# Side-chain swaps in a minibinder against an NAD(P)-dependent dehydrogenase

The target was an NAD(P)-dependent dehydrogenase of the short-subunit alcohol dehydrogenase family, from Pseudomonadota.

Target sequence: MPIQDYPVDAWNRVLAVDLNSVFHTCRLAVPHMRGRGAGRIVNVASIVGKEGHSNICAYAAAKAGVIGLTKSIARELAGTGVTVNGIAPAITETDLFREMTEEHIEASKARIPMGRFLTVPEIAAMVAWIASDECSFTTGFTFDLSGGRATY

Starting binder sequence: MTIEEAIEYYKKVKPESVEQEILRDAIIEILKKPLLKPILVSNSEGAVFVHIFKDGRVEILQLN

Computed backbone of the complex, before any changes:
């Protein structure tokens, strides 16, 4: 919905679901992880939080907020044995095929340098790696899953 | 519960959204790794806290 027509109650709902929920779950988990001196937090953001997108201003703001929240909590927990990171997935194959014409799908694919859409298994594999001991010197970072579309 | 019991439980989950599918698949992949630290994965459909212990027990909490 364009900004001038975007309902205030929809704005509040999107922030509550997509941003405030992440705050609350991190707030609950951190004391346990600090007490153990170990932990991994992985927050799912979106490429929309980095690039924006027309007509979804609340979602864009919420996902940008998740990226910022990830950075802040990670700095607080640096040196504790707990890391806090995120992922920024682009549009998945499943999301596209429900709502878009073939022409829209091809136009979207053309904007992706790797020439194909992200899959859910690819997202799951990245989350598991970020949560692993192999991901040992990264905190506060949001990992890109855009197939080269994102510039940061 | 055991790691194997947890994996079998999540394999039977029927996601109602892409966000739920991501959480399910991520938890299964985490459970396949020898990760002996607490893990929180969160998105818009909720959050899952996973702790795998040395003796093979798993504690899982769904937060939403």
């Amino acid at each position: 919905m364009p900004i001038q027509d975007y309902p205030v109650d929809a704005w509040n709902r999107v922030l509550a679901v997509d941003l405030n929920s992440v705050f609350h779950t991190c707030r609950l988990a951190v004391p346990h992880m600090r007490g153990r001196g170990a932990g991994r937090i992985v927050n799912v953001a979106s490429i929309v939080g980095k690039e924006g997108h027309s007509n979804i201003c609340a979602y864009a703001a919420a996902k940008a907020g998740v990226i910022g929240l990830t950075k802040s909590i990670a700095r607080e927990l640096a040196g504790t044995g707990v890391t806090v990171n995120g992922i920024a997935p682009a549009i998945t194959e499943t999301d596209l095929f429900r709502e878009m014409t073939e022409e829209h799908i091809e136009a979207s694919k053309a904007r992706i340098p790797m020439g194909r859409f992200l899959t859910v298994p690819e997202i799951a594999a990245m989350v598991a790696w970020i949560a692993s001991d192999e991901c040992s010197f990264t905190t506060g970072f949001t990992f890109d899953l855009s197939g080269g579309r994102a510039t940061y | 519960m055991t790691i194997e019991e947890a994996i079998e439980y999540y394999k039977k989950v029927k996601p109602e959204s892409v966000e739920q599918e991501i959480l399910r698949d991520a938890i299964i992949e985490i459970l396949k790794k020898p990760l002996l630290k607490p893990i929180l994965v969160s998105n818009s459909e909720g959050a899952v806290f996973v702790h795998i212990f040395k003796d093979g027990r798993v504690e899982i909490l769904q937060l939403n």

All structures and binding outcomes described here were predicted by computation, and none was measured.

1. With the starting binder as the template, the first mutant had glutamate in place of Ile22, threonine in place of Glu29 and threonine in place of Ser44. Its modelled interaction was far weaker. In the binder's second helix, Ile22 had rested against target Val120 and Ile123, and Glu29 against target Ala124; Ser44, in a loop, had hydrogen-bonded to target Asp18. The mutant could not be placed reliably, but a charge facing nonpolar side chains was a plausible liability.

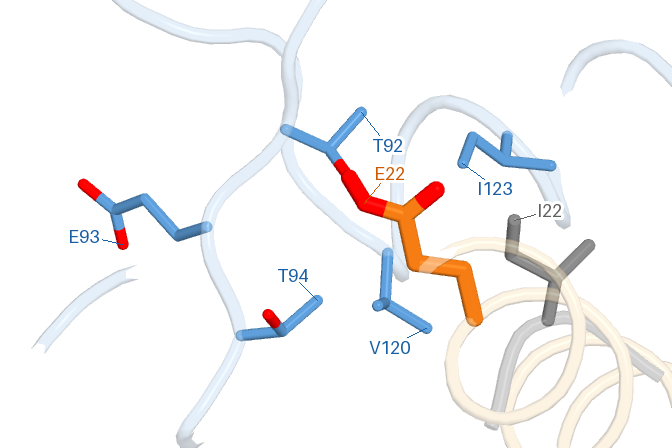
Glutamate (orange) in place of binder Ile22 (gray), with target residues in blue, including Thr94, Val120 and Ile123. In every panel, a dashed line is a polar contact in that particular model; some don't hold up in repeat predictions, and the text doesn't count them.

2. Leucine in place of Asp25 and tryptophan in place of Leu40 were computed to be unfavorable. Asp25, in the second helix, had touched target Val120. Leu40, in the first strand, had met target Thr25, Cys26 and Ile41 while its backbone paired with target Arg40 and Val42. No dependable bound structure emerged, though tryptophan may have been too bulky there.

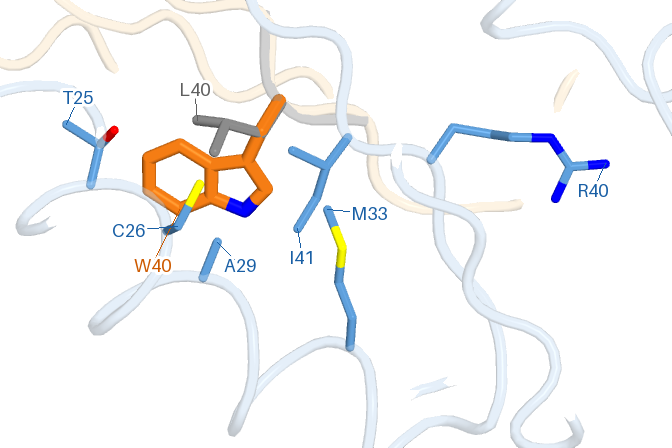
Tryptophan in place of binder Leu40, with target Thr25, Cys26 and Ile41.

3. Arginine in place of Lys37 and phenylalanine in place of Leu63 strengthened the modelled interaction. In the loop before the first strand, Arg37 kept lysine's salt bridge to target Asp133, remaining near the like-charged target Arg40. In the third strand, the larger Phe63 retained target Thr25 and also reached target Leu28, perhaps covering that helix better. This mutant became the template.

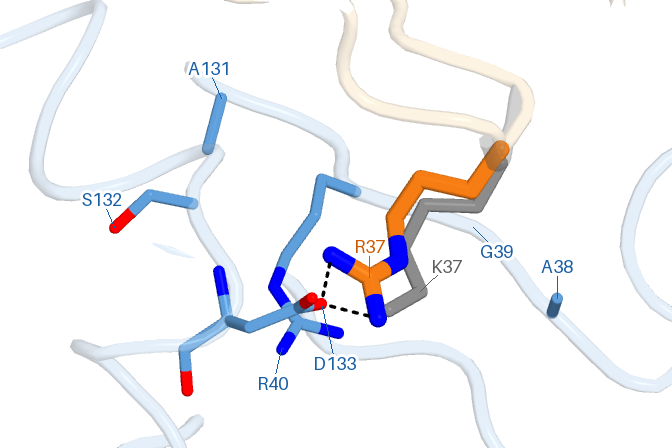
Arginine in place of binder Lys37, with target Arg40 and Asp133.

4. Glutamate in place of Asp25, arginine in place of Lys33 and threonine in place of Ser42 were computed to be favorable together. Glu25 still touched target Val120. Arg33, ending the second helix, kept its contact with target Ala128 and added a hydrogen bond to that residue's backbone. Thr42 preserved the first strand's hydrogen bonds to target Val42, Asn43 and Val44, with a branched side chain that generally suits strands. All three swaps entered the template.

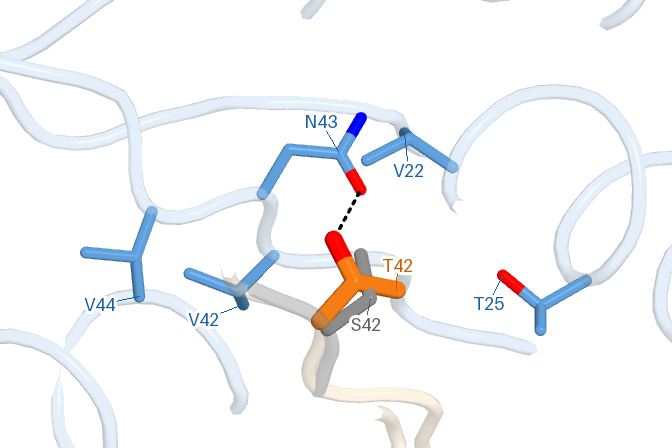
Threonine in place of binder Ser42, with target Val42, Asn43 and Val44.

5. With serine in place of Lys12 and aspartate in place of Glu25, the modelled interaction weakened sharply. Position 12, in the first helix, stayed clear of the target, and Asp25 still met target Val120, so the contacts offered no explanation. Aspartate's shorter side chain and poorer helix-forming tendency may have mattered.

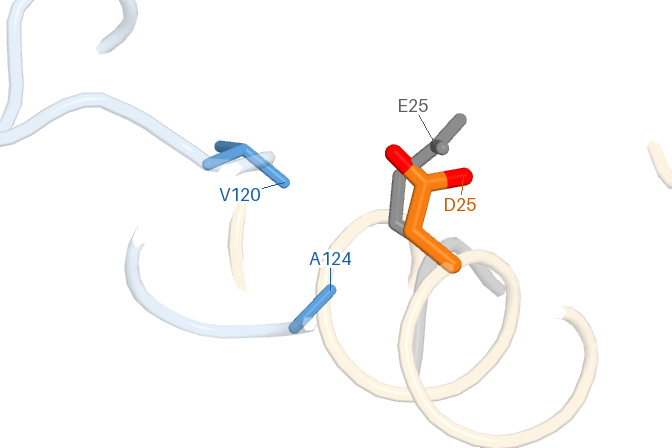
Aspartate in place of binder Glu25, with target Val120 and Ala124.

6. Isoleucine in place of Glu16 and glycine in place of Ile22 were computed to be strongly unfavorable. Neither loop residue at position 16 engaged the target. Gly22 only grazed target Val120, Ile123 and Ala124, and the helix's contacts shifted: binder Glu25 and Glu29 lost their partners, while binder Glu19 and Leu23 reached target Val44. Removing the isoleucine side chain probably unseated this helix.

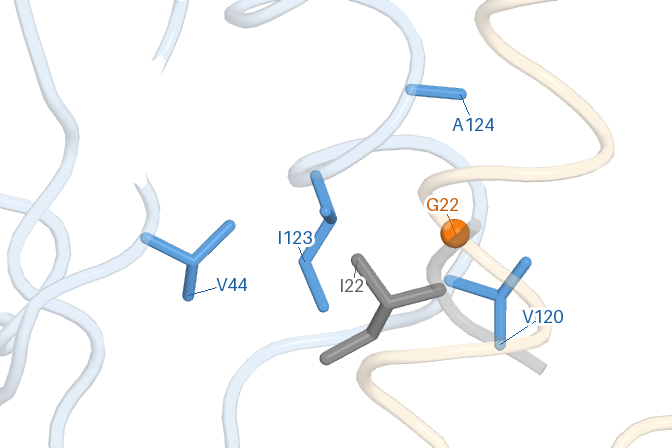
Glycine in place of binder Ile22, with target Val120, Ile123 and Ala124.

7. A mutant with aspartate in place of Glu16 and alanine in place of Pro38 had a much weaker modelled interaction. Position 16 again lay off the interface. Just before the first strand, Pro38 had nestled among target His32, Met33, Arg36 and Ala38. Alanine kept only target Met33 and the backbone bond to target Arg40, suggesting that the ring filled this site better.

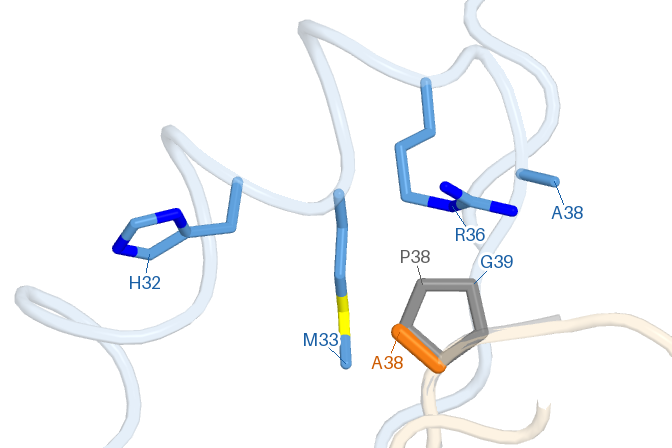
Alanine in place of binder Pro38, with target His32, Met33, Arg36 and Ala38.

8. Aspartate in place of Glu25, alanine in place of Ser44 and aspartate in place of Glu45 were computed to be highly unfavorable. Asp25 remained against target Val120. Ala44 touched target Asp18 but gave up serine's hydrogen bonds to it and to target Lys63. Its loop neighbor, previously unengaged, now made backbone-mediated hydrogen bonds to target Val17 and Ser21, while binder Leu40 lost target Thr25. No single swap could be blamed.

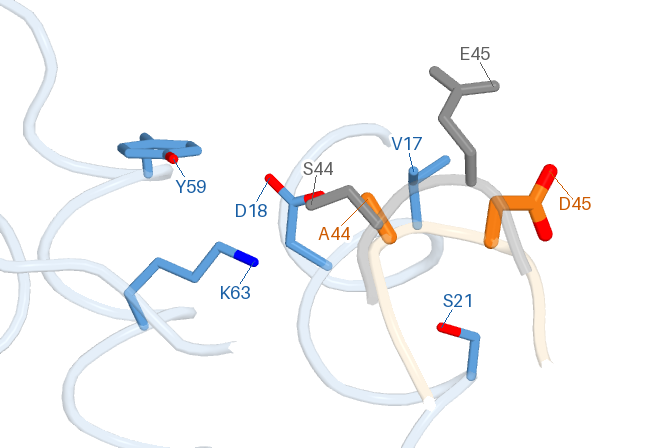
Alanine in place of binder Ser44 and aspartate in place of Glu45, with target Val17, Asp18, Ser21 and Lys63.

9. Isoleucine in place of Arg33 and tyrosine in place of Pro38 greatly weakened the modelled interaction. Ile33 touched target Ala128 and Ser132 but could not supply arginine's hydrogen bond. Tyr38 gained a hydrogen bond to target Arg36 but lost target His32, and binder Leu35 came away from target Ala131 and Ser132. The loop may have fitted poorly without proline's compact, rigid ring.

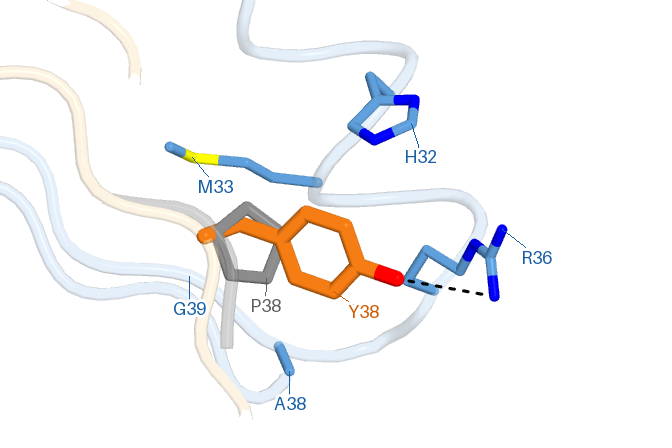
Tyrosine in place of binder Pro38, with target His32, Met33 and Arg36.

10. Lysine in place of Arg33, threonine in place of Arg37 and isoleucine in place of Val41 were computed to be unfavorable. Lys33 merely brushed the target around Ala128, while Ile41, in the first strand, kept valine's contact with target Val127. The short, neutral Thr37 touched target Ala38 but forfeited the salt bridge to target Asp133, a likely cost.

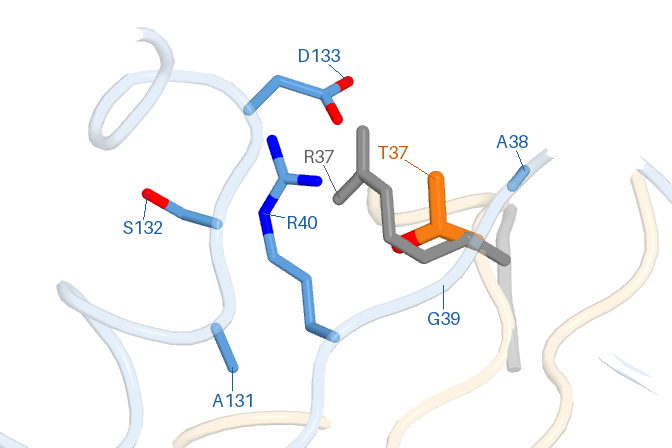
Threonine in place of binder Arg37, with target Ala38, Arg40 and Asp133.

11. With glutamate in place of Lys32 and alanine in place of Ser44, the modelled interaction grew stronger. Position 32, in the second helix, had no lasting partner either way. Ala44 again traded hydrogen bonds for simple contact with target Asp18. Binder Leu35 gained target Ala128, while binder Arg33 lost its hydrogen bond there. These changes did not clearly explain the gain, but suggested that those hydrogen bonds were dispensable. Both swaps joined the template.

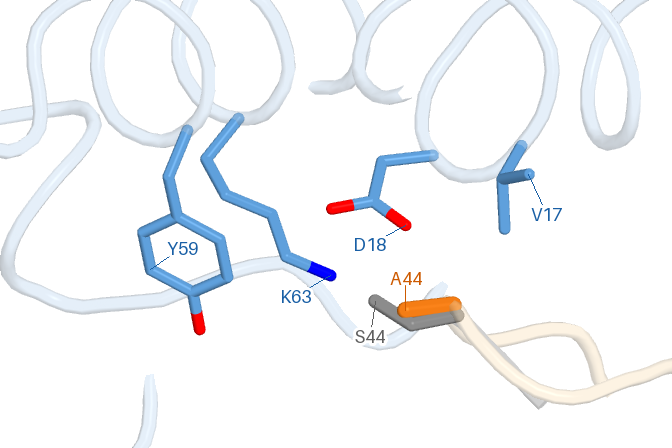
Alanine in place of binder Ser44, with target Asp18 and Lys63.

12. Glycine in place of Glu19 and glutamate in place of Pro34 were computed to be roughly neutral. These positions, early in the second helix and just beyond it, held no persistent contact before or after, although binder Ala26 lost target Ala124. The template was retained.

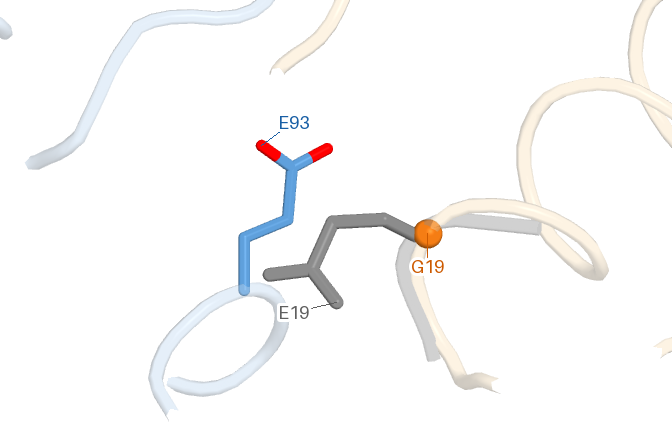
Glycine in place of binder Glu19, with target Glu93.

13. Aspartate in place of Glu25 and isoleucine in place of Leu36 left the modelled interaction far weaker. Glu25 had lain against target Val120, whereas the loop residue Leu36 had no regular partner. The mutant's placement was too uncertain to interpret, but aspartate at position 25 had again accompanied a large loss.

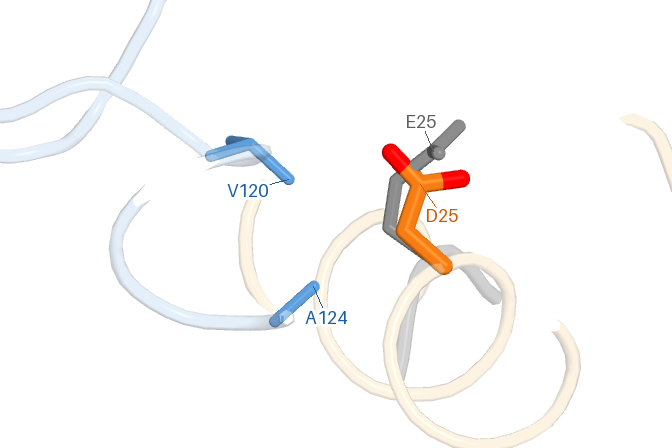
Aspartate in place of binder Glu25, with target Val120 and Ala124.

14. The modelled interaction was essentially unchanged with glutamate in place of Lys11 and glutamate in place of Pro34. Both sites, in the first helix and a loop respectively, stayed off the interface, which probably explained their tolerance of negative charge. Neither swap was kept.

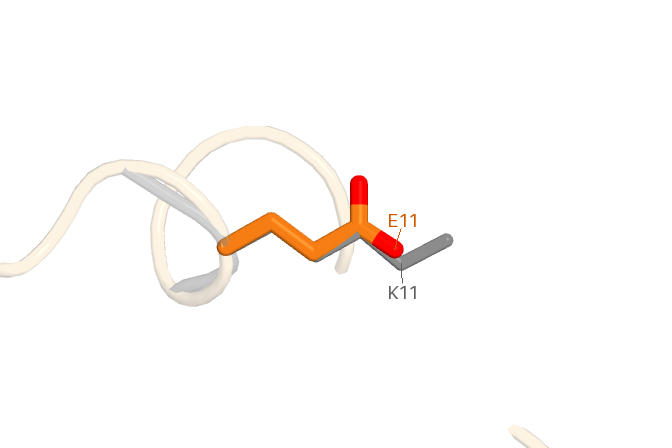
Glutamate in place of binder Lys11, with no target residue near enough to be drawn.

15. Tryptophan in place of Leu35 and glutamine in place of Ile39 were computed to be very unfavorable. Leu35, in a loop, had covered target Ala128, Ala131 and Ser132, and Ile39, opening the first strand, had also met target Ala131. No trustworthy complex was obtained. Added bulk or polarity may have disrupted this largely nonpolar patch.

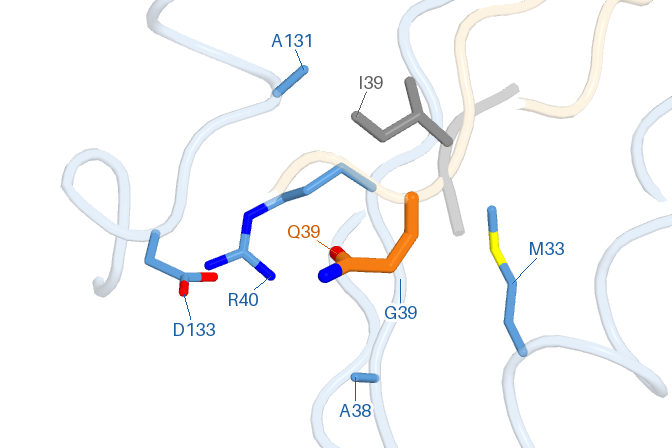
Glutamine in place of binder Ile39, with target Met33, Arg40 and Ala131.

16. Aspartate in place of Glu25, aspartate in place of Glu45 and leucine in place of Phe49 weakened the modelled interaction considerably. Asp25 kept target Val120, but Asp45 now lay near the similarly charged target Asp18. In the second strand, Leu49 no longer reached target His32 and Met33 as the aromatic ring had. Any of the three swaps could have contributed.

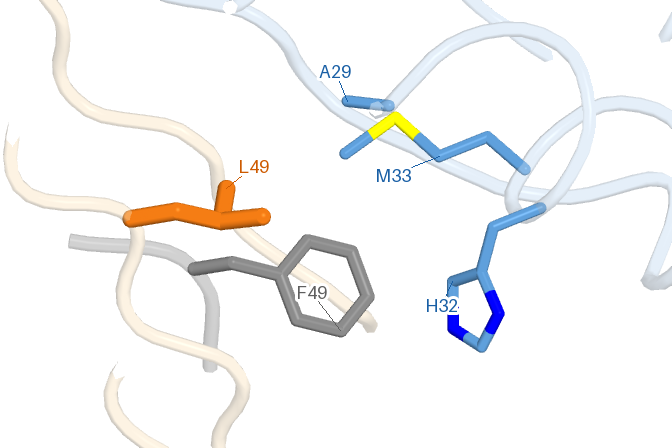
Leucine in place of binder Phe49, with target Ala29, His32 and Met33.

17. Asparagine in place of Ser17 and leucine in place of Phe63 were computed to be strongly unfavorable. Position 17, in a loop, remained unengaged. Leu63 still touched target Thr25, but binder Leu35 lost target Ala128 and binder Leu40 lost target Ala29. As in mutant 3, the comparison pointed toward phenylalanine, perhaps because its ring helped seat the binder's sheet, although this swap was never tested alone.

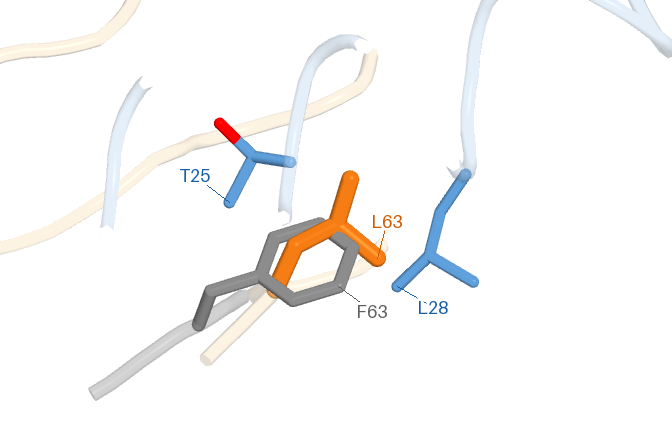
Leucine in place of binder Phe63, with target Thr25 and Leu28.

Mutant 11 was the best design overall, with a confidently predicted interface and a modelled interaction far stronger than that of the starting binder. It carried Glu25, Glu32, Arg33, Arg37, Thr42, Ala44 and Phe63.

Final binder sequence: MTIEEAIEYYKKVKPESVEQEILREAIIEILERPLLRPILVTNAEGAVFVHIFKDGRVEILQFN

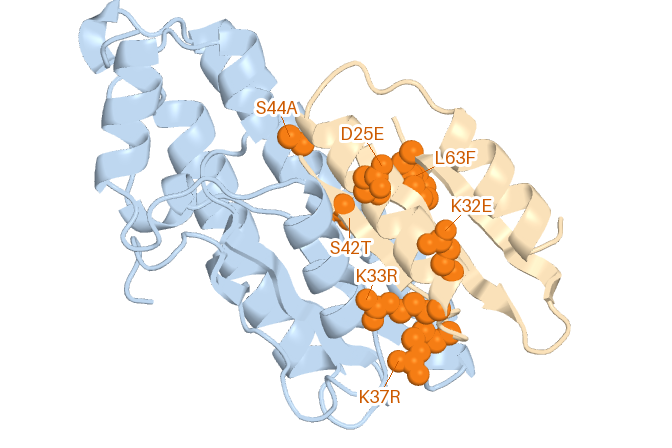
The final complex, with the target in pale blue, the binder in pale orange and side chains that differ from the start as orange spheres.

Because swaps were always combined, the preferences at individual positions remained inferences. The predictions favored a binder whose backbone at positions 38 to 42 paired with the target strand from Arg40 to Val44, with nonpolar side chains covering the helices on either side. On one side, binder Ile22, Ala26, Leu35, Ile39 and Val41 supplied aliphatic groups to target Val120 through Ala131. On the other, binder Pro38, Leu40, Phe49 and Phe63 covered target Thr25 through Met33, with proline preferred at 38 and aromatic rings at 49 and 63.

The predictions also favored a positive side chain at binder position 37 for target Asp133, arginine at 33, and glutamate over aspartate at 25, where every reversion accompanied a large computed loss. Threonine suited position 42, and position 44 did not need a hydroxyl group. Changes to avoid, on this evidence, were glycine or glutamate at 22, tryptophan at 35 or 40, glutamine at 39, aspartate at 45 and loss of the rings at 38, 49 or 63.